Mutations in a minibinder against a Bacteroidota Nudix protein

The target is a Nudix hydrolase domain-containing protein from Bacteroidota. Its binding site consists mostly of loops, with contributions from helices and strands.

Target sequence: MDKTAPINSTEYMNHISIDCVIFGFSNNELKVLLLHLKYSKEYSLPGGFLKYDETLEQAAQRIVKERTGLDNLFLKQFKVFSDPERSKSNKALLDADMAGTDHDKSFFDKRFISVGFYALVDFRKVKPTPDLFSDHCDWVSLNTDVSMLLDHKQIIEKAISTLRLQLSQQPIGLKLLPRKFTMPELQKLYETILGRDLDRRNFQRKMLNYNILDKLKERKTGGAHKSPYLYSFNMERYQKALEDGLSGIW

Starting 64-residue minibinder: SKEKAERLIRLALKQFSNDFIGNITLRAAYRENVPYEEVKKLLRELGKIAGREEVEAAIAEAES

Every structure and effect on binding described here comes from computation, not measurement. Each trial mutates the current lead, meaning the best binder so far, and is judged against it.

Is R27F/V34W likely to loosen the binder's hold? Yes, the predicted hold is far weaker. In helix 2, binder Arg27 hydrogen-bonds to target Thr101 and forms a salt bridge with Asp104, while binder Val34, in a loop, rests on target Tyr39. Phenylalanine can make neither polar bond, but the variant cannot be placed reliably, so the cause is uncertain.

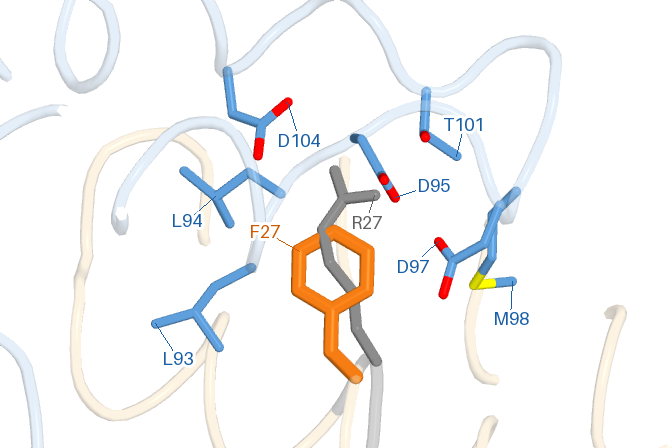
R27F overlaid on the earlier pose, with the old side chain gray, the new one orange, and target residues including Thr101 and Asp104 blue. These views use one predicted model apiece and draw its polar contacts as dashes; the text counts only contacts that most of the models share.

Does I21M compromise binding? No, it is predicted to strengthen it, and the variant becomes the current lead. Both side chains touch target Phe133 from helix 2. Flexible, unbranched methionine may fit the ring more closely.

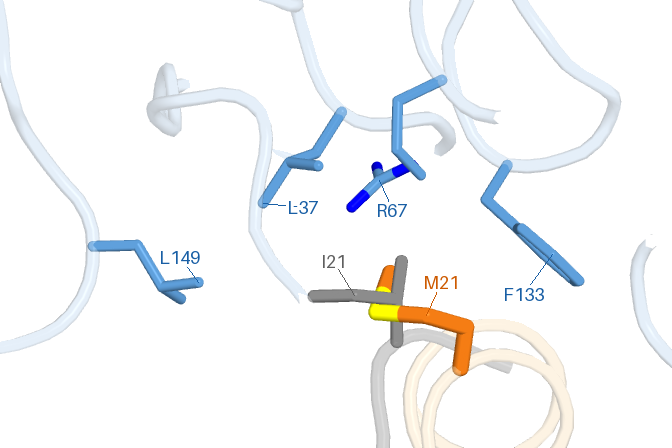
I21M beside target Leu37, Arg67, Phe133 and Leu149.

Is the effect of E32L on affinity positive, negative or null? Strongly negative, by prediction. This helix 2 position still touches target Tyr39, but the binder shifts, separating its Ile9 from target Met98 and breaking its Arg27 hydrogen bond to target Thr101. The local contacts do not explain the shift.

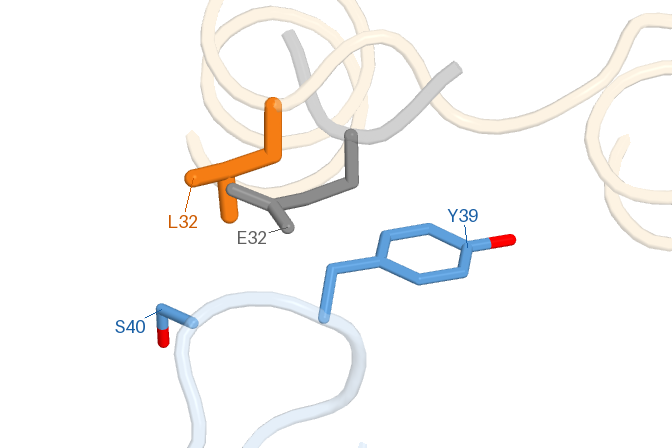
E32L beside target Tyr39 and Ser40.

What happens to affinity with N23H/L46P? Predicted affinity falls sharply. Binder position 23 trades target Leu94 for Phe108, position 46 lets go of target Leu132 and Phe133, and the binder moves. Proline may disrupt helix 3 as well as removing hydrophobic contact, though neither mutation is tested alone.

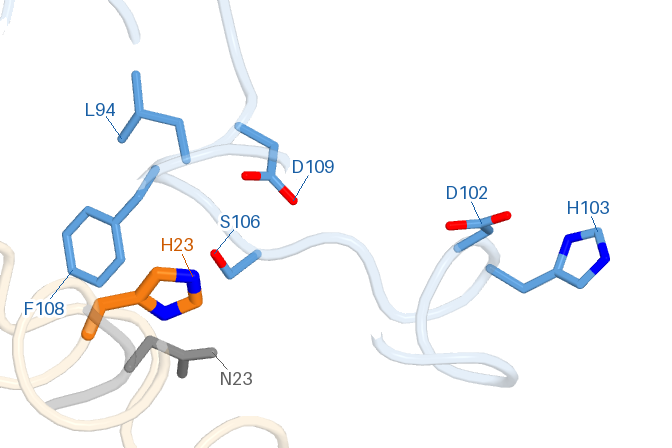
N23H with target residues including Leu94 and Phe108.

How does binding fare with N18Y/E32W? It is predicted to be severely impaired. Binder loop position 18 leaves target Asp104 for Asn8, Ser9 and Tyr12, while binder Trp32 only grazes target Tyr39 and Ser40. Binder Arg27 again loses its bond to target Thr101. Either bulky ring may be hard to accommodate.

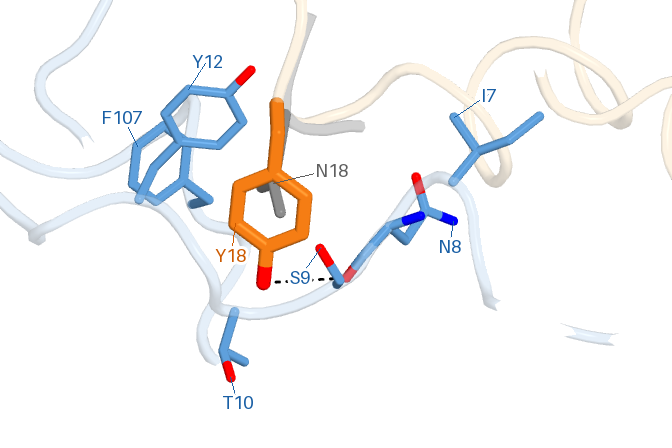
N18Y near target Asn8, Ser9 and Tyr12, with the old binder overlaid on the new pose.

Y30N: keep or toss? Either, as predicted binding hardly changes, and the current lead stays. The smaller helix 2 side chain loses target Asp97 but retains Met98, suggesting that the ring is dispensable.

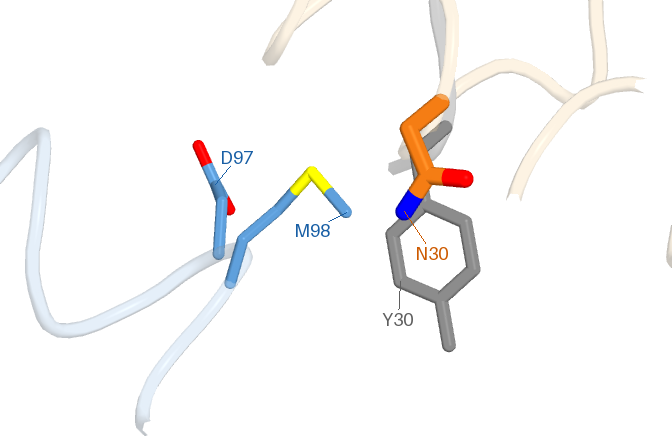
Y30N beside target Asp97 and Met98.

Would S17P/A28N weaken the hold? Unlikely; it is predicted to tighten, and both mutations carry forward. Binder Pro17 rests against target Asp104 where serine made a backbone hydrogen bond, and binder Asn28 touches target Tyr39 as alanine did. Binder Asn18 gains target Phe107, and binder Ile24 gains target Leu149. Proline may steady its loop, but either mutation could be responsible.

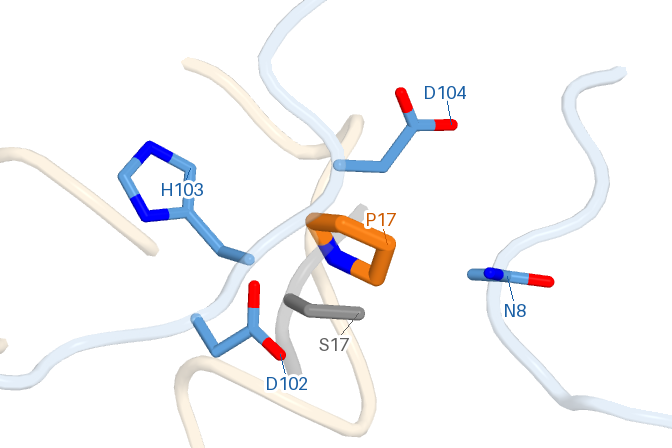
S17P near target His103 and Asp104.

Does F20I compromise binding? Yes, modelled binding weakens. From helix 2, binder Phe20 reaches target Phe49, Asn90, Leu93, Phe108 and Leu150, whereas isoleucine retains only the phenylalanines. An aromatic ring probably fills this largely hydrophobic pocket better.

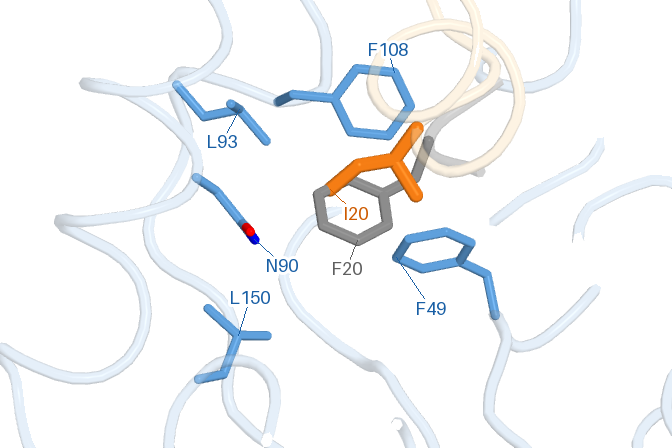
F20I among target Phe49, Asn90, Leu93, Phe108 and Leu150.

Is I9N positive, negative or null for affinity? The computed effect is strongly negative. Binder Ile9 lies against target Met98, which asparagine scarcely reaches. That small change may not explain so large a drop; a polar residue could also unsettle the packing of helix 1.

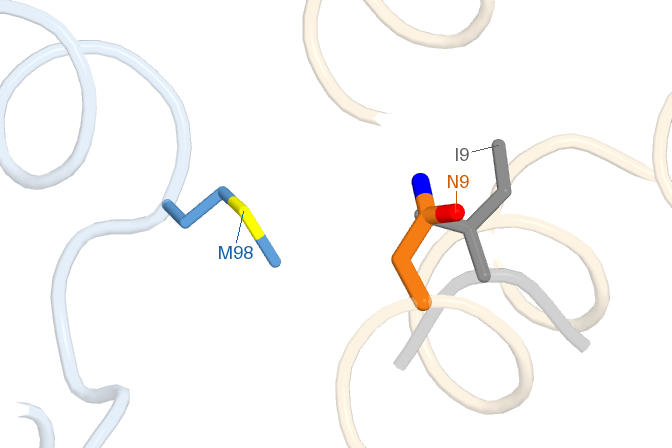
I9N beside target Met98.

What does N18E/F20P/E32N do to affinity? Predicted affinity falls. The binder repositions, with its residue 18 moving from target Phe107 to Asn8 and its Asn32 hydrogen-bonding to the backbone of target Tyr39. Binder Pro20 keeps target Phe49 and Phe108 but exchanges the rest of the pocket for Tyr12 and Phe107. Losing the ring plausibly contributes, as with F20I.

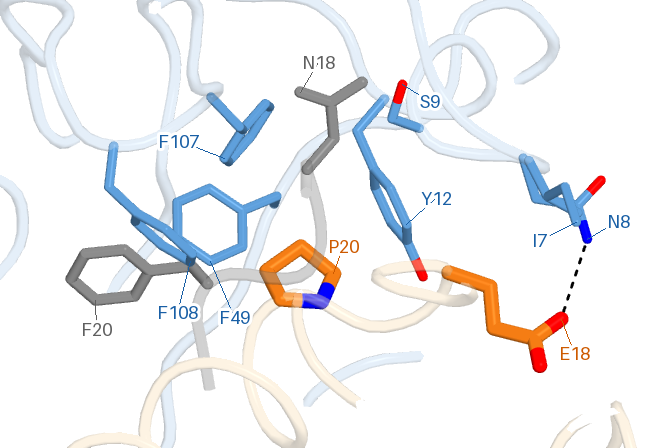
F20P and N18E near target Asn8, Phe49, Phe107 and Phe108.

What is the binding outcome of P17T/E38M? Greatly impaired binding is predicted, and no reliable placement emerges. In the current lead, Pro17 touches target Asp104, and Glu38 in helix 3 hydrogen-bonds to target Tyr39. Threonine may loosen the loop, and methionine is a poor hydrogen-bond partner, but their effects cannot be separated.

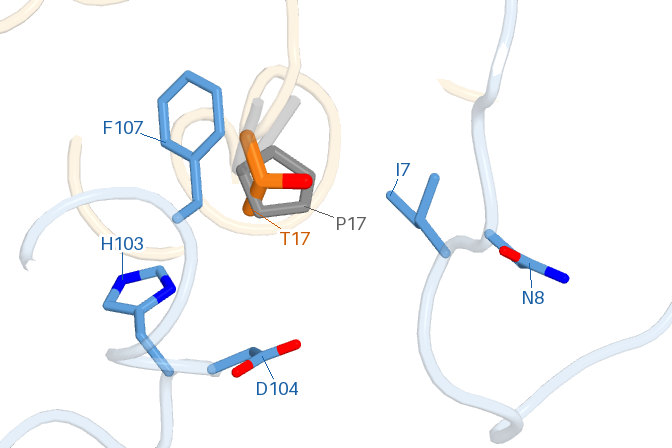
P17T near target His103, Asp104 and Phe107.

G22M/A29V/L42Y: keep or toss? Toss; predicted binding is far worse. Binder position 22 still only brushes target Phe133, and position 29 stays on target Tyr39. Binder Tyr42 replaces packing against target Leu132 with a hydrogen bond to its backbone and reaches Lys38 and Tyr39. Binder Thr25 loses target Tyr39, possibly through crowding.

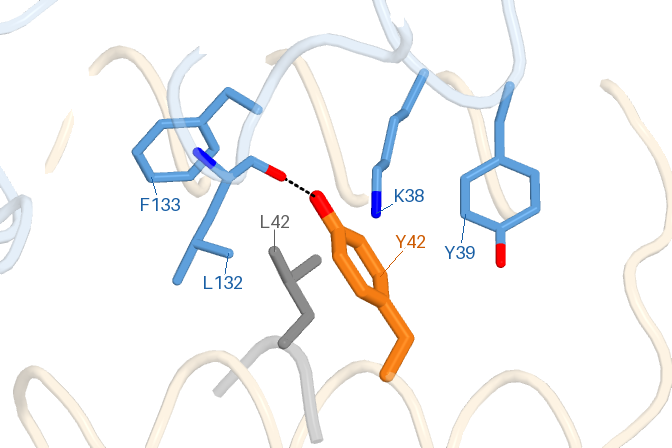
L42Y among target Lys38, Tyr39, Leu132 and Phe133.

Would G22V/E32L/E54L loosen the hold? Unlikely; the predicted hold is about the same, and the current lead stays. Binder Val22 makes fuller contact with target Phe133, binder Leu32 remains on target Tyr39, and Leu54 in helix 4 newly reaches target Thr4 and Ile7. These gains may offset E32L, although the current lead has also changed since that mutation was tried alone.

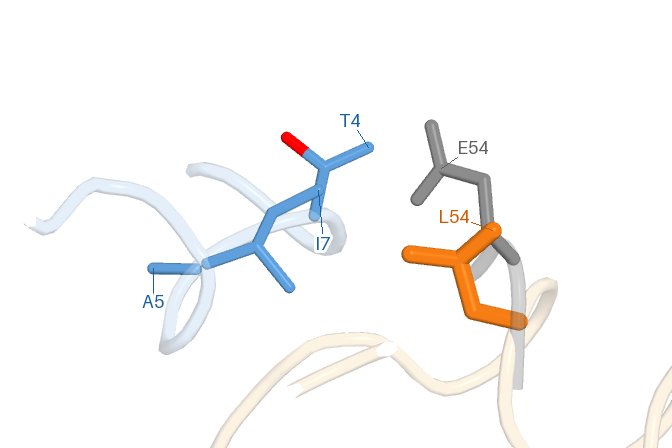
E54L beside target Thr4, Ala5 and Ile7.

Does D19L/E54R compromise binding? No, predicted binding is intact but no better, so neither is kept. Binder loop position 19 only skims target Phe133 before and after, and neither charged residue at 54 holds a steady contact, which may explain the tolerance.

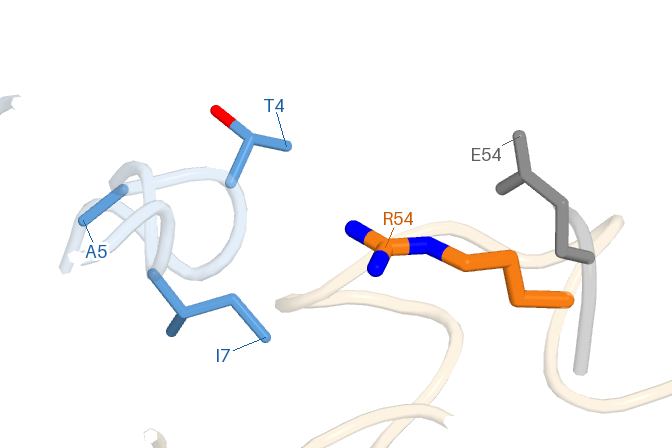
E54R with target Thr4, Ala5 and Ile7.

Is the effect of R52P positive, negative or null? Essentially null for predicted affinity, so the current lead stands. Binder Arg52 in helix 4 merely grazes target Ile7, and proline makes no lasting contact. Binder Ile9 also loses target Met98, suggesting that this contact alone does not explain I9N.

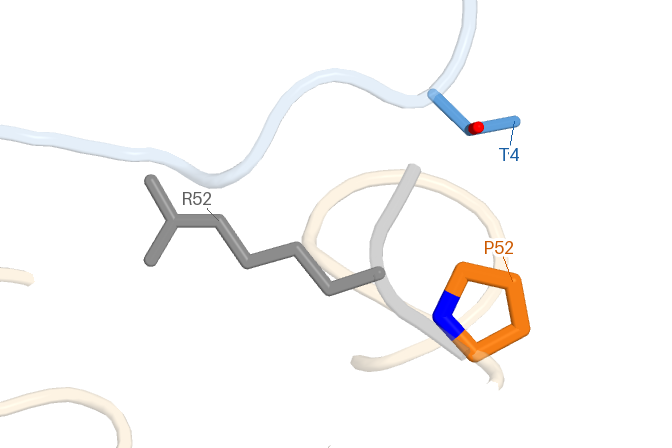
R52P with target Thr4, the old binder overlaid on the new pose.

What happens to affinity when E32D is introduced? It is expected to fall. Aspartate keeps the charge but is one methylene shorter and hardly reaches target Tyr39. Reach seems to matter here, though the leucine and tryptophan variants suggest that size alone is not enough.

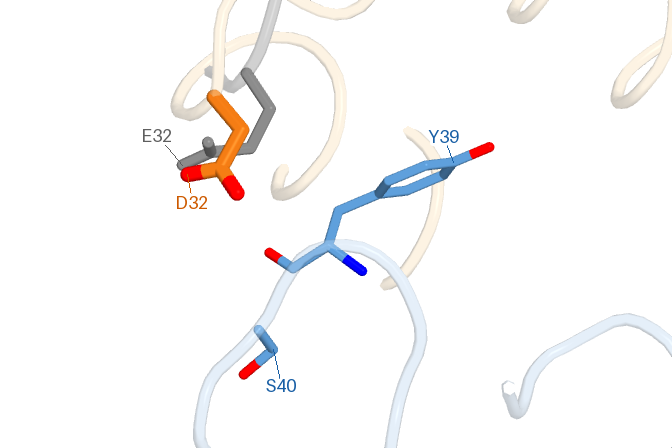
E32D beside target Tyr39 and Ser40.

How does binding fare with E45D? It is about unchanged in the prediction, and the mutation is not kept. This helix 3 position still touches target Leu132, so here the shorter acid apparently suffices.

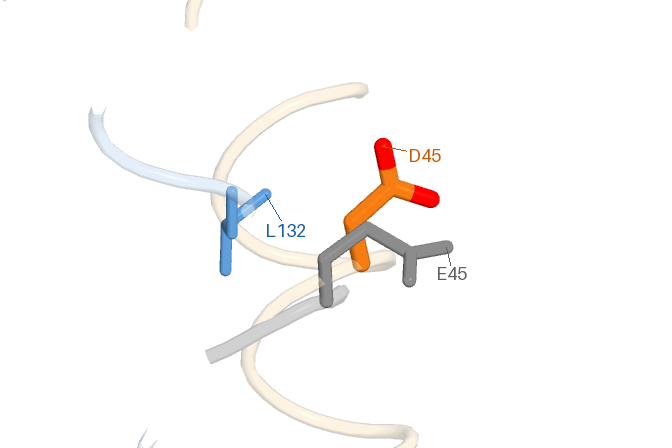
E45D beside target Leu132.

I24L/L42F/L46F: keep or toss? Keep; predicted binding improves. Binder Leu24 retains target Leu149 but gives up Leu93. In helix 3, binder Phe42 adds target Phe133 to its Leu132 contact, and binder Phe46 keeps both. Aromatic rings may cover this hydrophobic loop better than leucines, though no mutation is isolated.

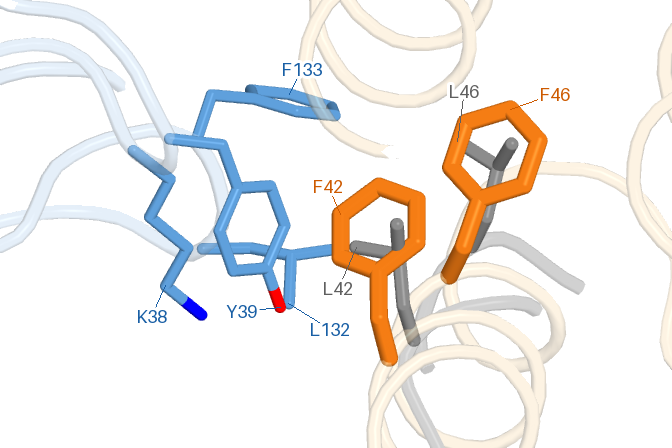
L42F and L46F near target Lys38, Tyr39, Leu132 and Phe133.

The best design overall carries S17P/I21M/I24L/A28N/L42F/L46F and is predicted to bind far better than the start.

Final sequence: SKEKAERLIRLALKQFPNDFMGNLTLRNAYRENVPYEEVKKFLREFGKIAGREEVEAAIAEAES

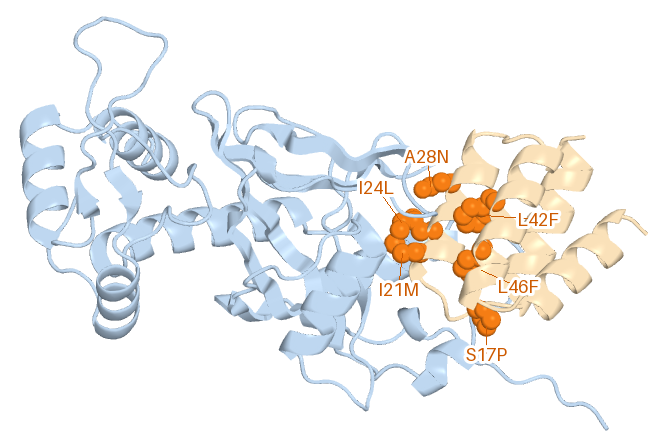
The final complex, with the target pale blue, the binder pale orange and side chains that differ from the start as orange spheres.

Against this target, the predictions favor hydrophobic coverage supported by polar contacts. The binder does best with aromatic Phe20 against target Phe49 and Phe108, aliphatic Leu24 on target Leu149, and Met21, Phe42 and Phe46 around the target loop bearing Leu132 and Phe133. Target Tyr39 is surrounded by binder Thr25, Asn28, Ala29 and Val34, all modest in size, along with the longer Glu32 and hydrogen-bonding Glu38.

Elsewhere, the favored binder covers target Met98 with Arg10 and Leu13. Its Arg27 hydrogen-bonds to target His103 and the Leu94 backbone, its Arg31 pairs with target Asp97, and its Asn18, next to Pro17, bonds to the backbone of target Phe107.

The predictions argue against asparagine at binder position 9, losing the ring at 20, and aspartate or an unaccompanied leucine at 32. Less certainly, because these come from combined mutations, they also disfavor proline at 46, tyrosine at 42, bulky rings at 18 or 34, and nonpolar replacements for Arg27 or Glu38.